# Mutating a minibinder against a DUF306 domain-containing protein

The target was a DUF306 domain-containing protein from Alphaproteobacteria, and the binder was a 65-residue miniprotein.

Target sequence: MKKLCALFLGLMLAACSKDPASQIKGNDYILLDAPEGMEISLSFDAEAPKFYGQAVNRYFGNYELNGDKIKFSAIGSTMMAAPEPMMKAETEYFKNLGNIETVSFEDGNLVLKGGDTTLKFEQVDPE

Starting binder: QNRREEIYRQFEEQIEQIEDEDMRESARAAVEDLLSQPYPPGRLPIRLFDDNGNEEYYLYVIVEQ

The predicted pose of the binder on its target:
């Protein structure tokens, strides 16, 4: 029936309310399955398309987001001395971020994927 | 302070050759964060990464006593 098809399209458009931009802005995340002894955070600025966080060192960068396609880029980081395995893990994390192509959410967890890379983050409760 | 302003000025000269404006902004954010905390004198490294997450620049902020 012609009217029912239009209603279904309208309902599917409501699913676009899961716009990743509105879900990440101003929120803080902690990487799941981070290397033992490391806590890796990822936070998104409330207004600008910028991210920041801390692995061993604090880091800062920019992202572009179109639908579920996301690109992390322009990472700048301080560097303080730390054991070599931790510094290596930080470098691999930044490389993994650069490989990310998509963003999605699973049970409230932020999921970033690109190539063979999958990064999952738990949202930090702002309460 | 005159010392902080001189540090920023010298750092700006280092990054002026970087054509990617977003990368320059991330460098400034890293320096600002570095100087907002207690820091030792000496060379304080800043790393910048390209769009593939590979290290592209290794810069220094020089802090004197």
């Amino acid at each position: 029936m012609k009217k029912l098809c239009a209603l279904f399209l309208g309902l599917m458009l409501a699913a676009c309310s899961k716009d990743p931009a509105s879900q990440i802005k101003g929120n803080d995340y902690i990487l799941l399955d981070a290397p033992e002894g490391m806590e890796i955070s990822l936070s998104f600025d409330a207004e600008a398309p910028k991210f920041y966080g801390q692995a061993v060192n604090r880091y800062f960068g920019n992202y572009e987001l179109n639908g579920d396609k996301i690109k992390f880029s322009a990472i700048g980081s301080t560097m303080m001395a730390a054991p070599e395995p931790m510094m290596k893990a930080e470098t691999e994390y930044f490389k993994n971020l650069g490989n990310i192509e998509t963003v999605s959410f699973e049970d409230g967890n932020l999921v970033l994927k690109g190539g063979d890379t999958t990064l999952k983050f738990e949202q930090v409760d702002p309460e | 302070q005159n010392r902080r302003e001189e540090i920023y000025r010298q750092f700006e000269e280092q990054i002026e050759q970087i054509e990617d404006e977003d990368m320059r902004e991330s460098a400034r954010a890293a320096v600002e964060d570095l100087l907002s905390q207690p820091y030792p004198p000496g060379r304080l490294p800043i790393r910048l990464f390209d769009d593939n997450g590979n290290e592209e620049y290794y810069l220094y902020v020089i802090v004197e006593q």

All structures and effects on binding described here were computational predictions rather than measurements.

The site centered on a target loop running from Ala74 to Met80. The binder's first strand paired with it, with Pro45, Arg47 and Phe49 making backbone hydrogen bonds to target Met79, Ser77 and Ile75, respectively. Phe49 also reached Phe94 on a target helix. The binder's second helix lay across target Lys50, Arg58, Phe60 and Asn62, all in strands. Each variant was compared with the template, meaning the best design up to that point.

## Gly53 to Gln and Tyr58 to Met

Changing Gly53 to Gln and Tyr58 to Met left predicted binding about the same, so the template stayed. Gln53, in a binder loop, found no lasting partner, while Met58 rested against target Met79 as the tyrosine had.

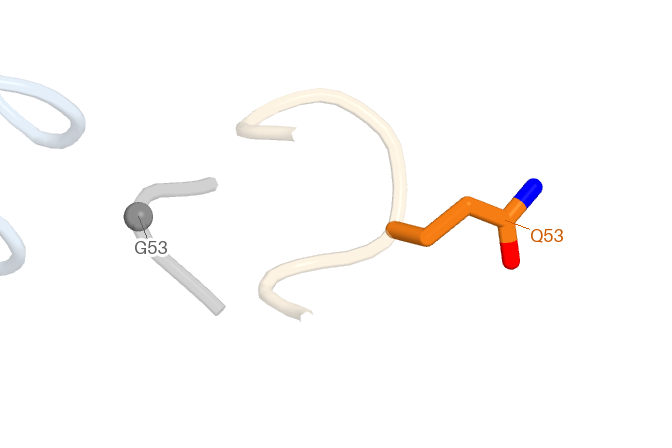
Gly53 to Gln, with the old side chain gray and the new one orange; target residues, blue in close-ups, are too distant to appear here. These views use one predicted model apiece and draw its polar contacts as dashes; some don't hold up in repeat predictions, and the text doesn't count them.

## Ala30 to Asn

Ala30 to Asn scored above the template and was carried forward. Both side chains sat on target Phe60, so the local contact did not explain the gain. Elsewhere, binder Leu34 and Gln37 picked up target Arg58 and binder Leu44 met target Thr78, while contacts with target Lys50 and Asn62 were lost.

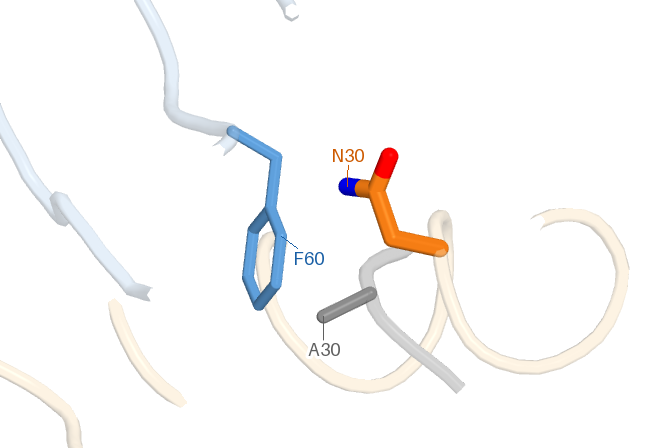
Ala30 to Asn beside target Phe60.

## Ser26 to Asp, Tyr39 to Arg and Phe49 to Met

The combination of Ser26 to Asp, Tyr39 to Arg and Phe49 to Met scored far below the template and could not be placed reliably. Ser26 had hydrogen-bonded to the backbone of target Ala74, Phe49 had covered target Ile75 and Phe94, and Tyr39 had been peripheral. A carboxylate near the target backbone or the loss of the ring at 49 could have been responsible.

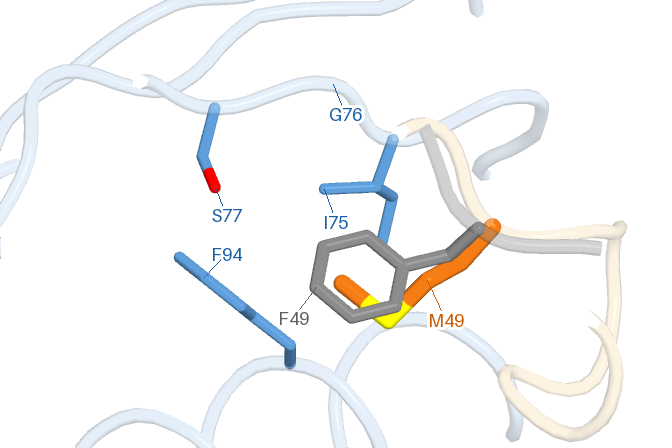
Phe49 to Met with target Ile75, Gly76, Ser77 and Phe94.

## Ala29 to Arg and Asn30 to Val

With Ala29 to Arg and Asn30 to Val, the modelled interaction got stronger, and this variant became the template. Where alanine had only grazed target Lys50, Arg29 lay along Lys50 and Phe60 and hydrogen-bonded to the target backbone at Phe51 and Gly61. Val30 kept the contact with target Phe60 and added Gly76, Ser77 and Thr78.

The binder shifted, restoring the salt bridge from its Glu25 to target Lys50. A long hydrogen-bond donor beside a compact nonpolar residue seemed to suit this surface, although neither mutation was tested alone.

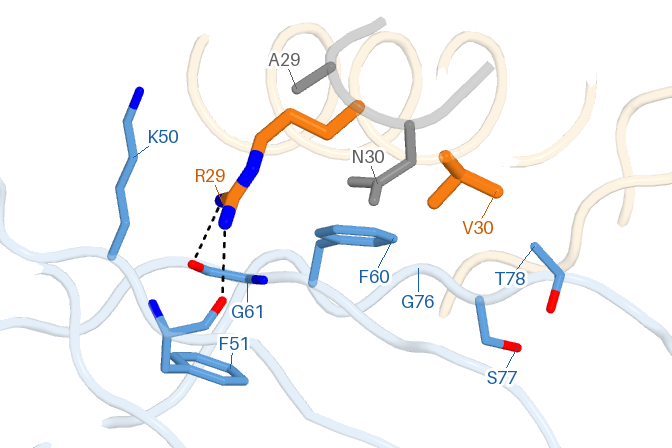
Ala29 to Arg and Asn30 to Val with target Lys50, Phe51, Phe60, Gly61 and Gly76 through Thr78.

## Glu25 to Gln

Glu25 to Gln scored level with the template and was not kept. The neutral amide gave up the salt bridge to target Lys50, while hydrogen bonds appeared elsewhere to target Asn62 and Lys71. The charge pair therefore looked dispensable.

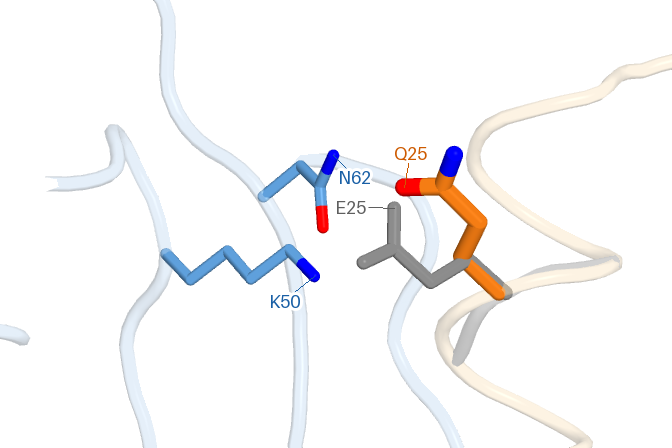
Glu25 to Gln near target Lys50 and Asn62.

## Ser26 to Thr and Val30 to Asn

Pairing Ser26 to Thr with Val30 to Asn was strongly disfavored by the calculation, which found no dependable binding mode. Threonine's extra methyl group may have crowded the spot where serine bonded to target Asn62 and Ala74. Asparagine had been acceptable at 30 earlier, but might have fitted the shifted interface less well than valine.

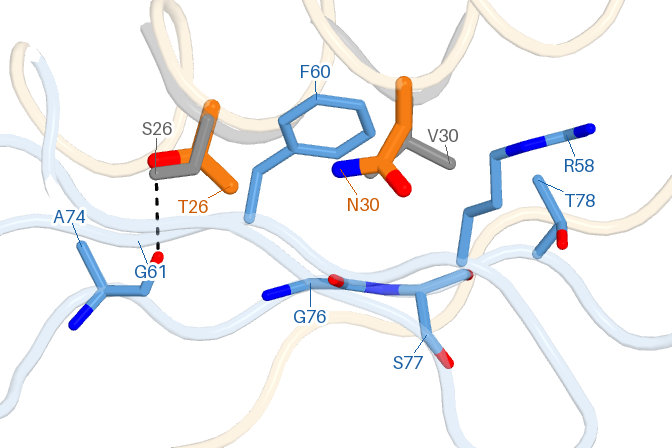
Ser26 to Thr and Val30 to Asn among target residues including Phe60, Ala74 and Thr78.

## Phe49 to Glu and Tyr58 to Phe

The variant carrying Phe49 to Glu and Tyr58 to Phe was predicted to bind far worse, with no credible complex. Position 58, against target Met79, lost only a hydroxyl. The likelier cause was a charge replacing the ring that had met nonpolar target Ile75 and Phe94.

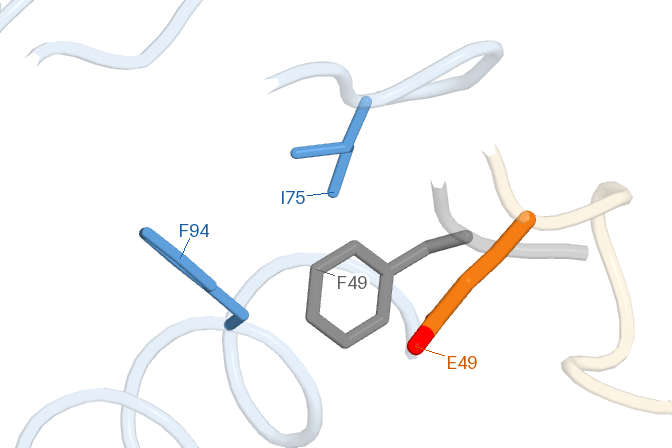
Phe49 to Glu with target Ile75 and Phe94.

## Glu25 to Lys, Val30 to Phe and Gln37 to Asp

Together, Glu25 to Lys, Val30 to Phe and Gln37 to Asp scored far below the template and left the binder's position uncertain. Lys25 would have faced a like charge in target Lys50, and phenylalanine may have overfilled valine's space between target Phe60 and the loop. Gln37 had only brushed target Arg58.

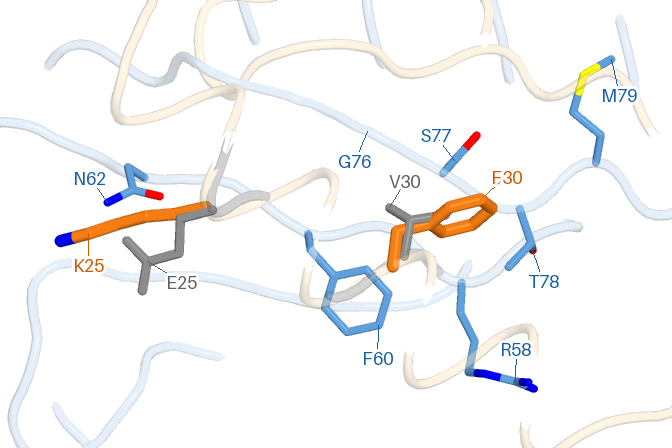
Val30 to Phe and Glu25 to Lys with target Arg58, Phe60, Asn62 and Gly76 through Met79.

## Asp20 to Glu and Leu48 to Gln

After Asp20 to Glu and Leu48 to Gln, the modelled interaction got much weaker. Neither position had much contact with the target, so direct contacts explained little. Binder Arg47 lost target Thr91 and Phe94, and one possibility is that a polar residue at 48 unsettled the pairing strand.

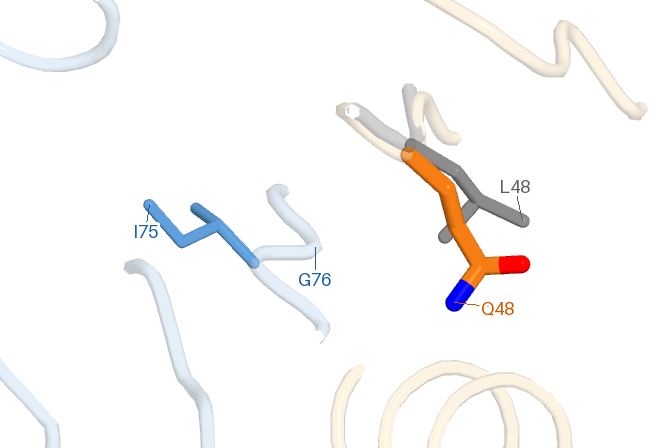
Leu48 to Gln near target Ile75 and Gly76.

## Leu48 to Ile, Asn54 to His and Glu56 to Gln

Leu48 to Ile, Asn54 to His and Glu56 to Gln made no clear difference to the prediction and were set aside. Ile48 kept the strand position hydrophobic. His54 lost asparagine's hydrogen bond to target Asn99, and Gln56 had no regular partner, suggesting that these outlying contacts mattered little.

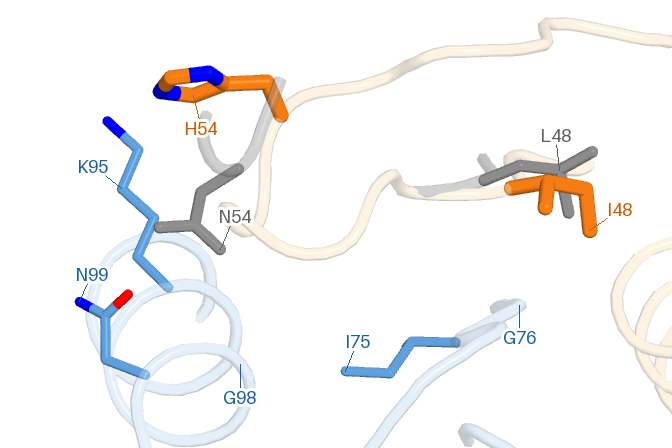
Asn54 to His and Leu48 to Ile with target Ile75, Gly76, Lys95, Gly98 and Asn99.

## Arg29 to Tyr

Arg29 to Tyr was predicted to bind about equally well, and arginine stayed. The ring still lay against target Lys50 and Phe60 but lacked arginine's hydrogen bonds to the backbone. Aromatic packing may have compensated for them.

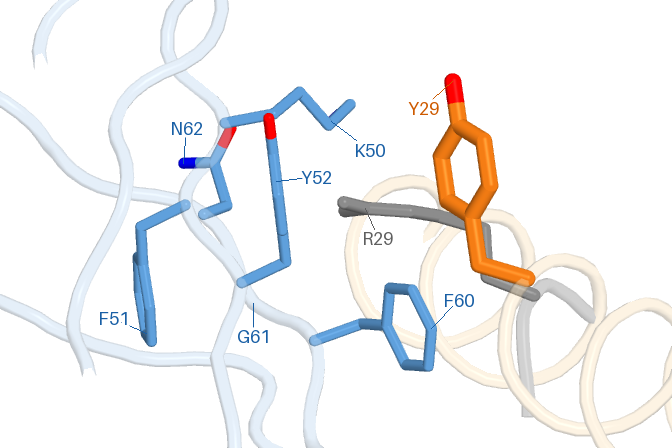
Arg29 to Tyr with target Lys50 through Tyr52 and Phe60 through Asn62.

## Ile46 to Thr

The single mutation Ile46 to Thr scored far below the template. Isoleucine had only skimmed target Ser77 and Met79, too little to account for the drop. Neighboring binder Arg47 again lost target Thr91 and Phe94. A hydrophobic residue at 46 may have been needed to support the strand within the binder's own fold.

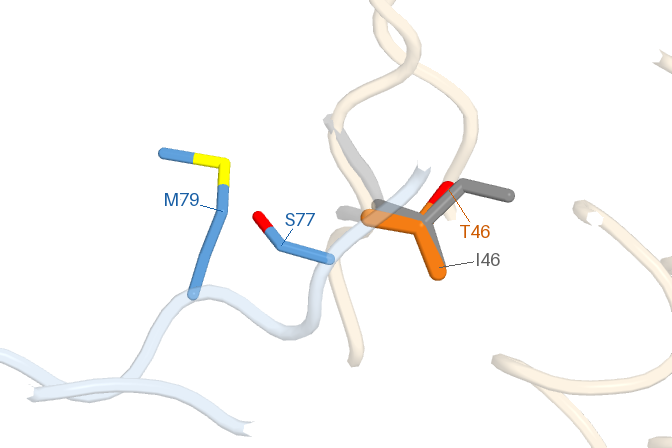
Ile46 to Thr near target Ser77 and Met79.

## Leu34 to Arg

Leu34 to Arg was favored by the calculation and entered the template. The longer side chain reached from the helix onto target Thr78, which leucine had scarcely met, and binder Asp22 gained a hydrogen bond to target Asn62. Binder Arg47 lost target Thr91 and Phe94 here too, so those losses alone were unlikely to explain the earlier drops.

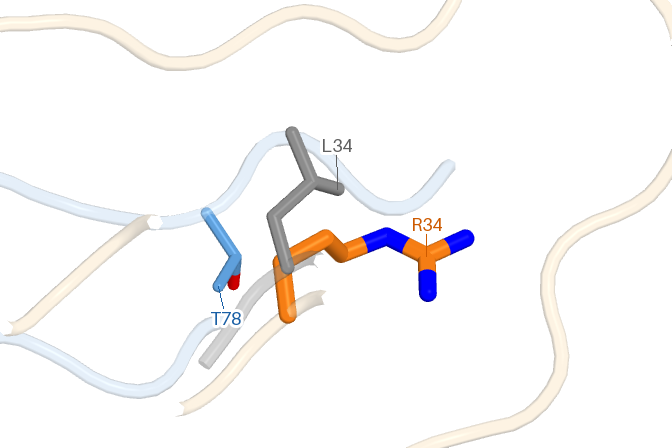
Leu34 to Arg beside target Thr78.

## Ser26 to Phe, Arg29 to Trp and Phe49 to Val

Combining Ser26 to Phe, Arg29 to Trp and Phe49 to Val made the modelled interaction much weaker. The new rings packed against the target but forfeited hydrogen bonds to its backbone at Ala74, Phe51 and Gly61. Val49 preserved strand pairing yet lost the packing on target Ile75 and Phe94. Added bulk on the helix apparently could not offset these losses.

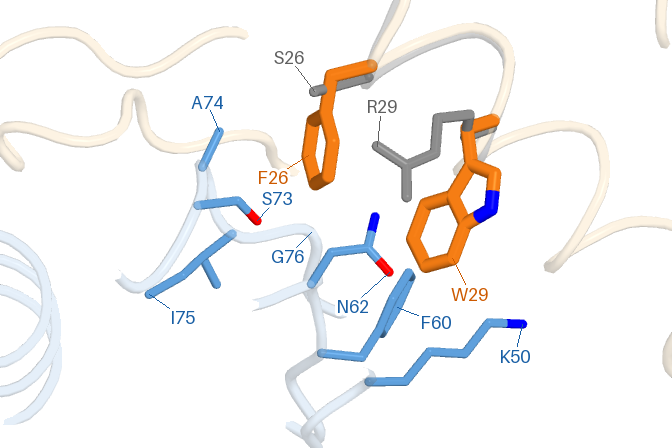
Ser26 to Phe and Arg29 to Trp with target Lys50, Phe60, Asn62 and Ser73 through Gly76.

## Ser26 to Trp and Leu48 to Phe

Ser26 to Trp with Leu48 to Phe was heavily disfavored, and no trustworthy arrangement emerged. Tryptophan probably could not fit where serine had bonded to target Ala74, though a larger residue at 48, next to target Gly76, may also have contributed.

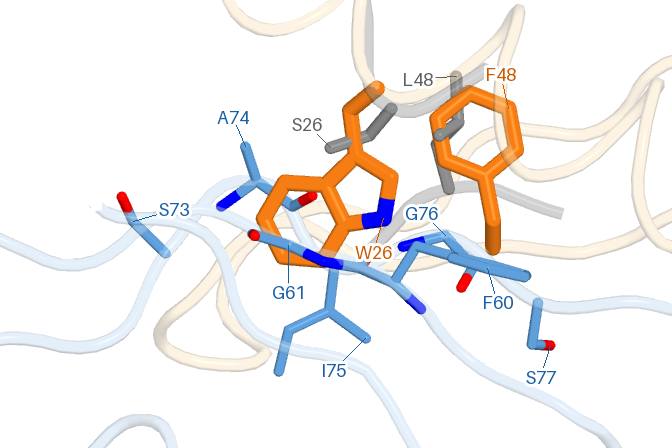
Ser26 to Trp and Leu48 to Phe with target Phe60, Gly61 and Ser73 through Ser77.

## Asp22 to Leu, Arg47 to Lys and Phe49 to Tyr

The variant with Asp22 to Leu, Arg47 to Lys and Phe49 to Tyr was predicted to bind better and became the template. Leu22 stayed against target Asn62 without the hydrogen bond, and Lys47 retained the contacts with target Ser77 and Met79. Tyr49 kept phenylalanine's interactions, added packing on target Gly76 and Ser77, and hydrogen-bonded to Ser77. Its hydroxyl was a plausible contributor, but no variant isolated it.

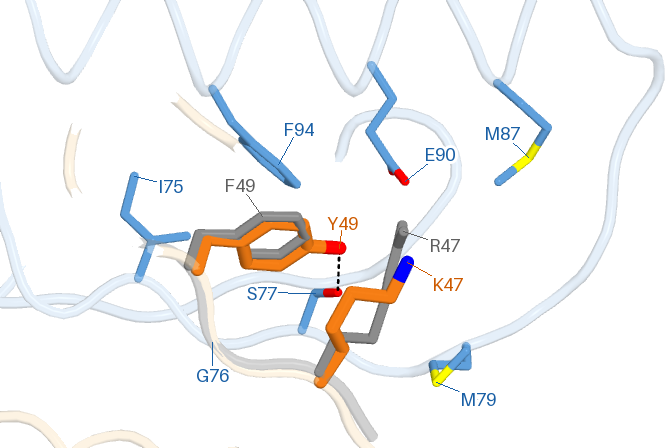
Phe49 to Tyr and Arg47 to Lys among target residues including Ile75, Ser77, Met79 and Phe94.

## Glu25 to His, Arg29 to Gln and Leu48 to Arg

Glu25 to His, Arg29 to Gln and Leu48 to Arg together scored far below the template, without a convincing docked structure. Glu25 had by then been marginal at the interface. Glutamine may have been too short to replace arginine across target Lys50 and Phe60, and a charge at 48 may have disturbed the binder's strand.

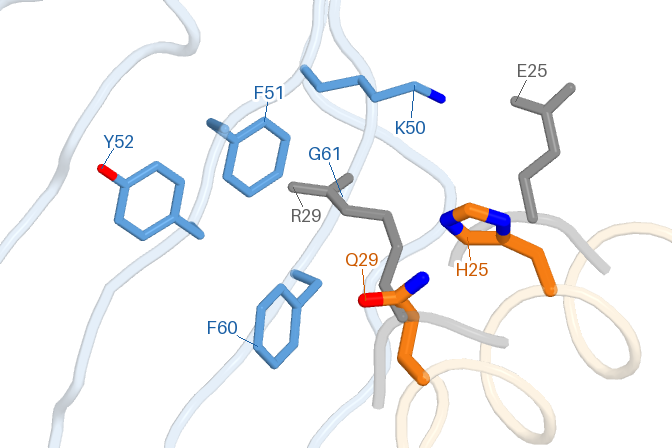
Arg29 to Gln and Glu25 to His with target Lys50, Phe51, Tyr52, Phe60 and Gly61.

## The resulting design

The best design overall carried Asp22 to Leu, Ala29 to Arg, Ala30 to Val, Leu34 to Arg, Arg47 to Lys and Phe49 to Tyr. It was predicted to bind far better than the starting binder, with a confidently modelled interface.

Final binder: QNRREEIYRQFEEQIEQIEDELMRESARRVVEDRLSQPYPPGRLPIKLYDDNGNEEYYLYVIVEQ

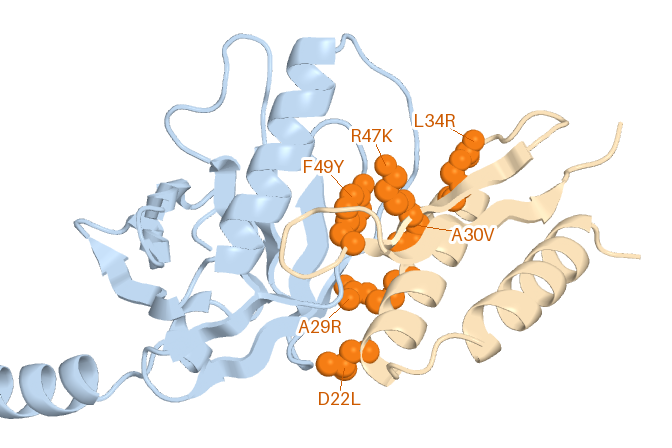
The final complex, with the target pale blue, the binder pale orange and the mutated side chains as orange spheres.

## What this target wants from a binder

The predictions favored a strand paired with the target backbone at Ile75 and Ser77, through binder positions 49 and 47. An aromatic residue at 49 covered target Ile75 and Phe94, with tyrosine also bonding to Ser77. Lysine or arginine at 47 lay against target Met79, alongside binder Pro45 and Tyr58.

On the helix, the calculation favored a small serine at 26 for the target Ala74 backbone, arginine or tyrosine at 29 over target Lys50 and Phe60, and a compact valine at 30. Arginine at 34 reached target Thr78. Binder Asp33 formed a salt bridge with target Arg58 but was never varied.

The predictions argued against larger residues at 26, a bulky ring at 30, nonaromatic residues at 49, and polar residues at 46 or 48, even though those two hardly met the target. Only the warning at 46 came from a single mutation; the rest were inferred from combinations.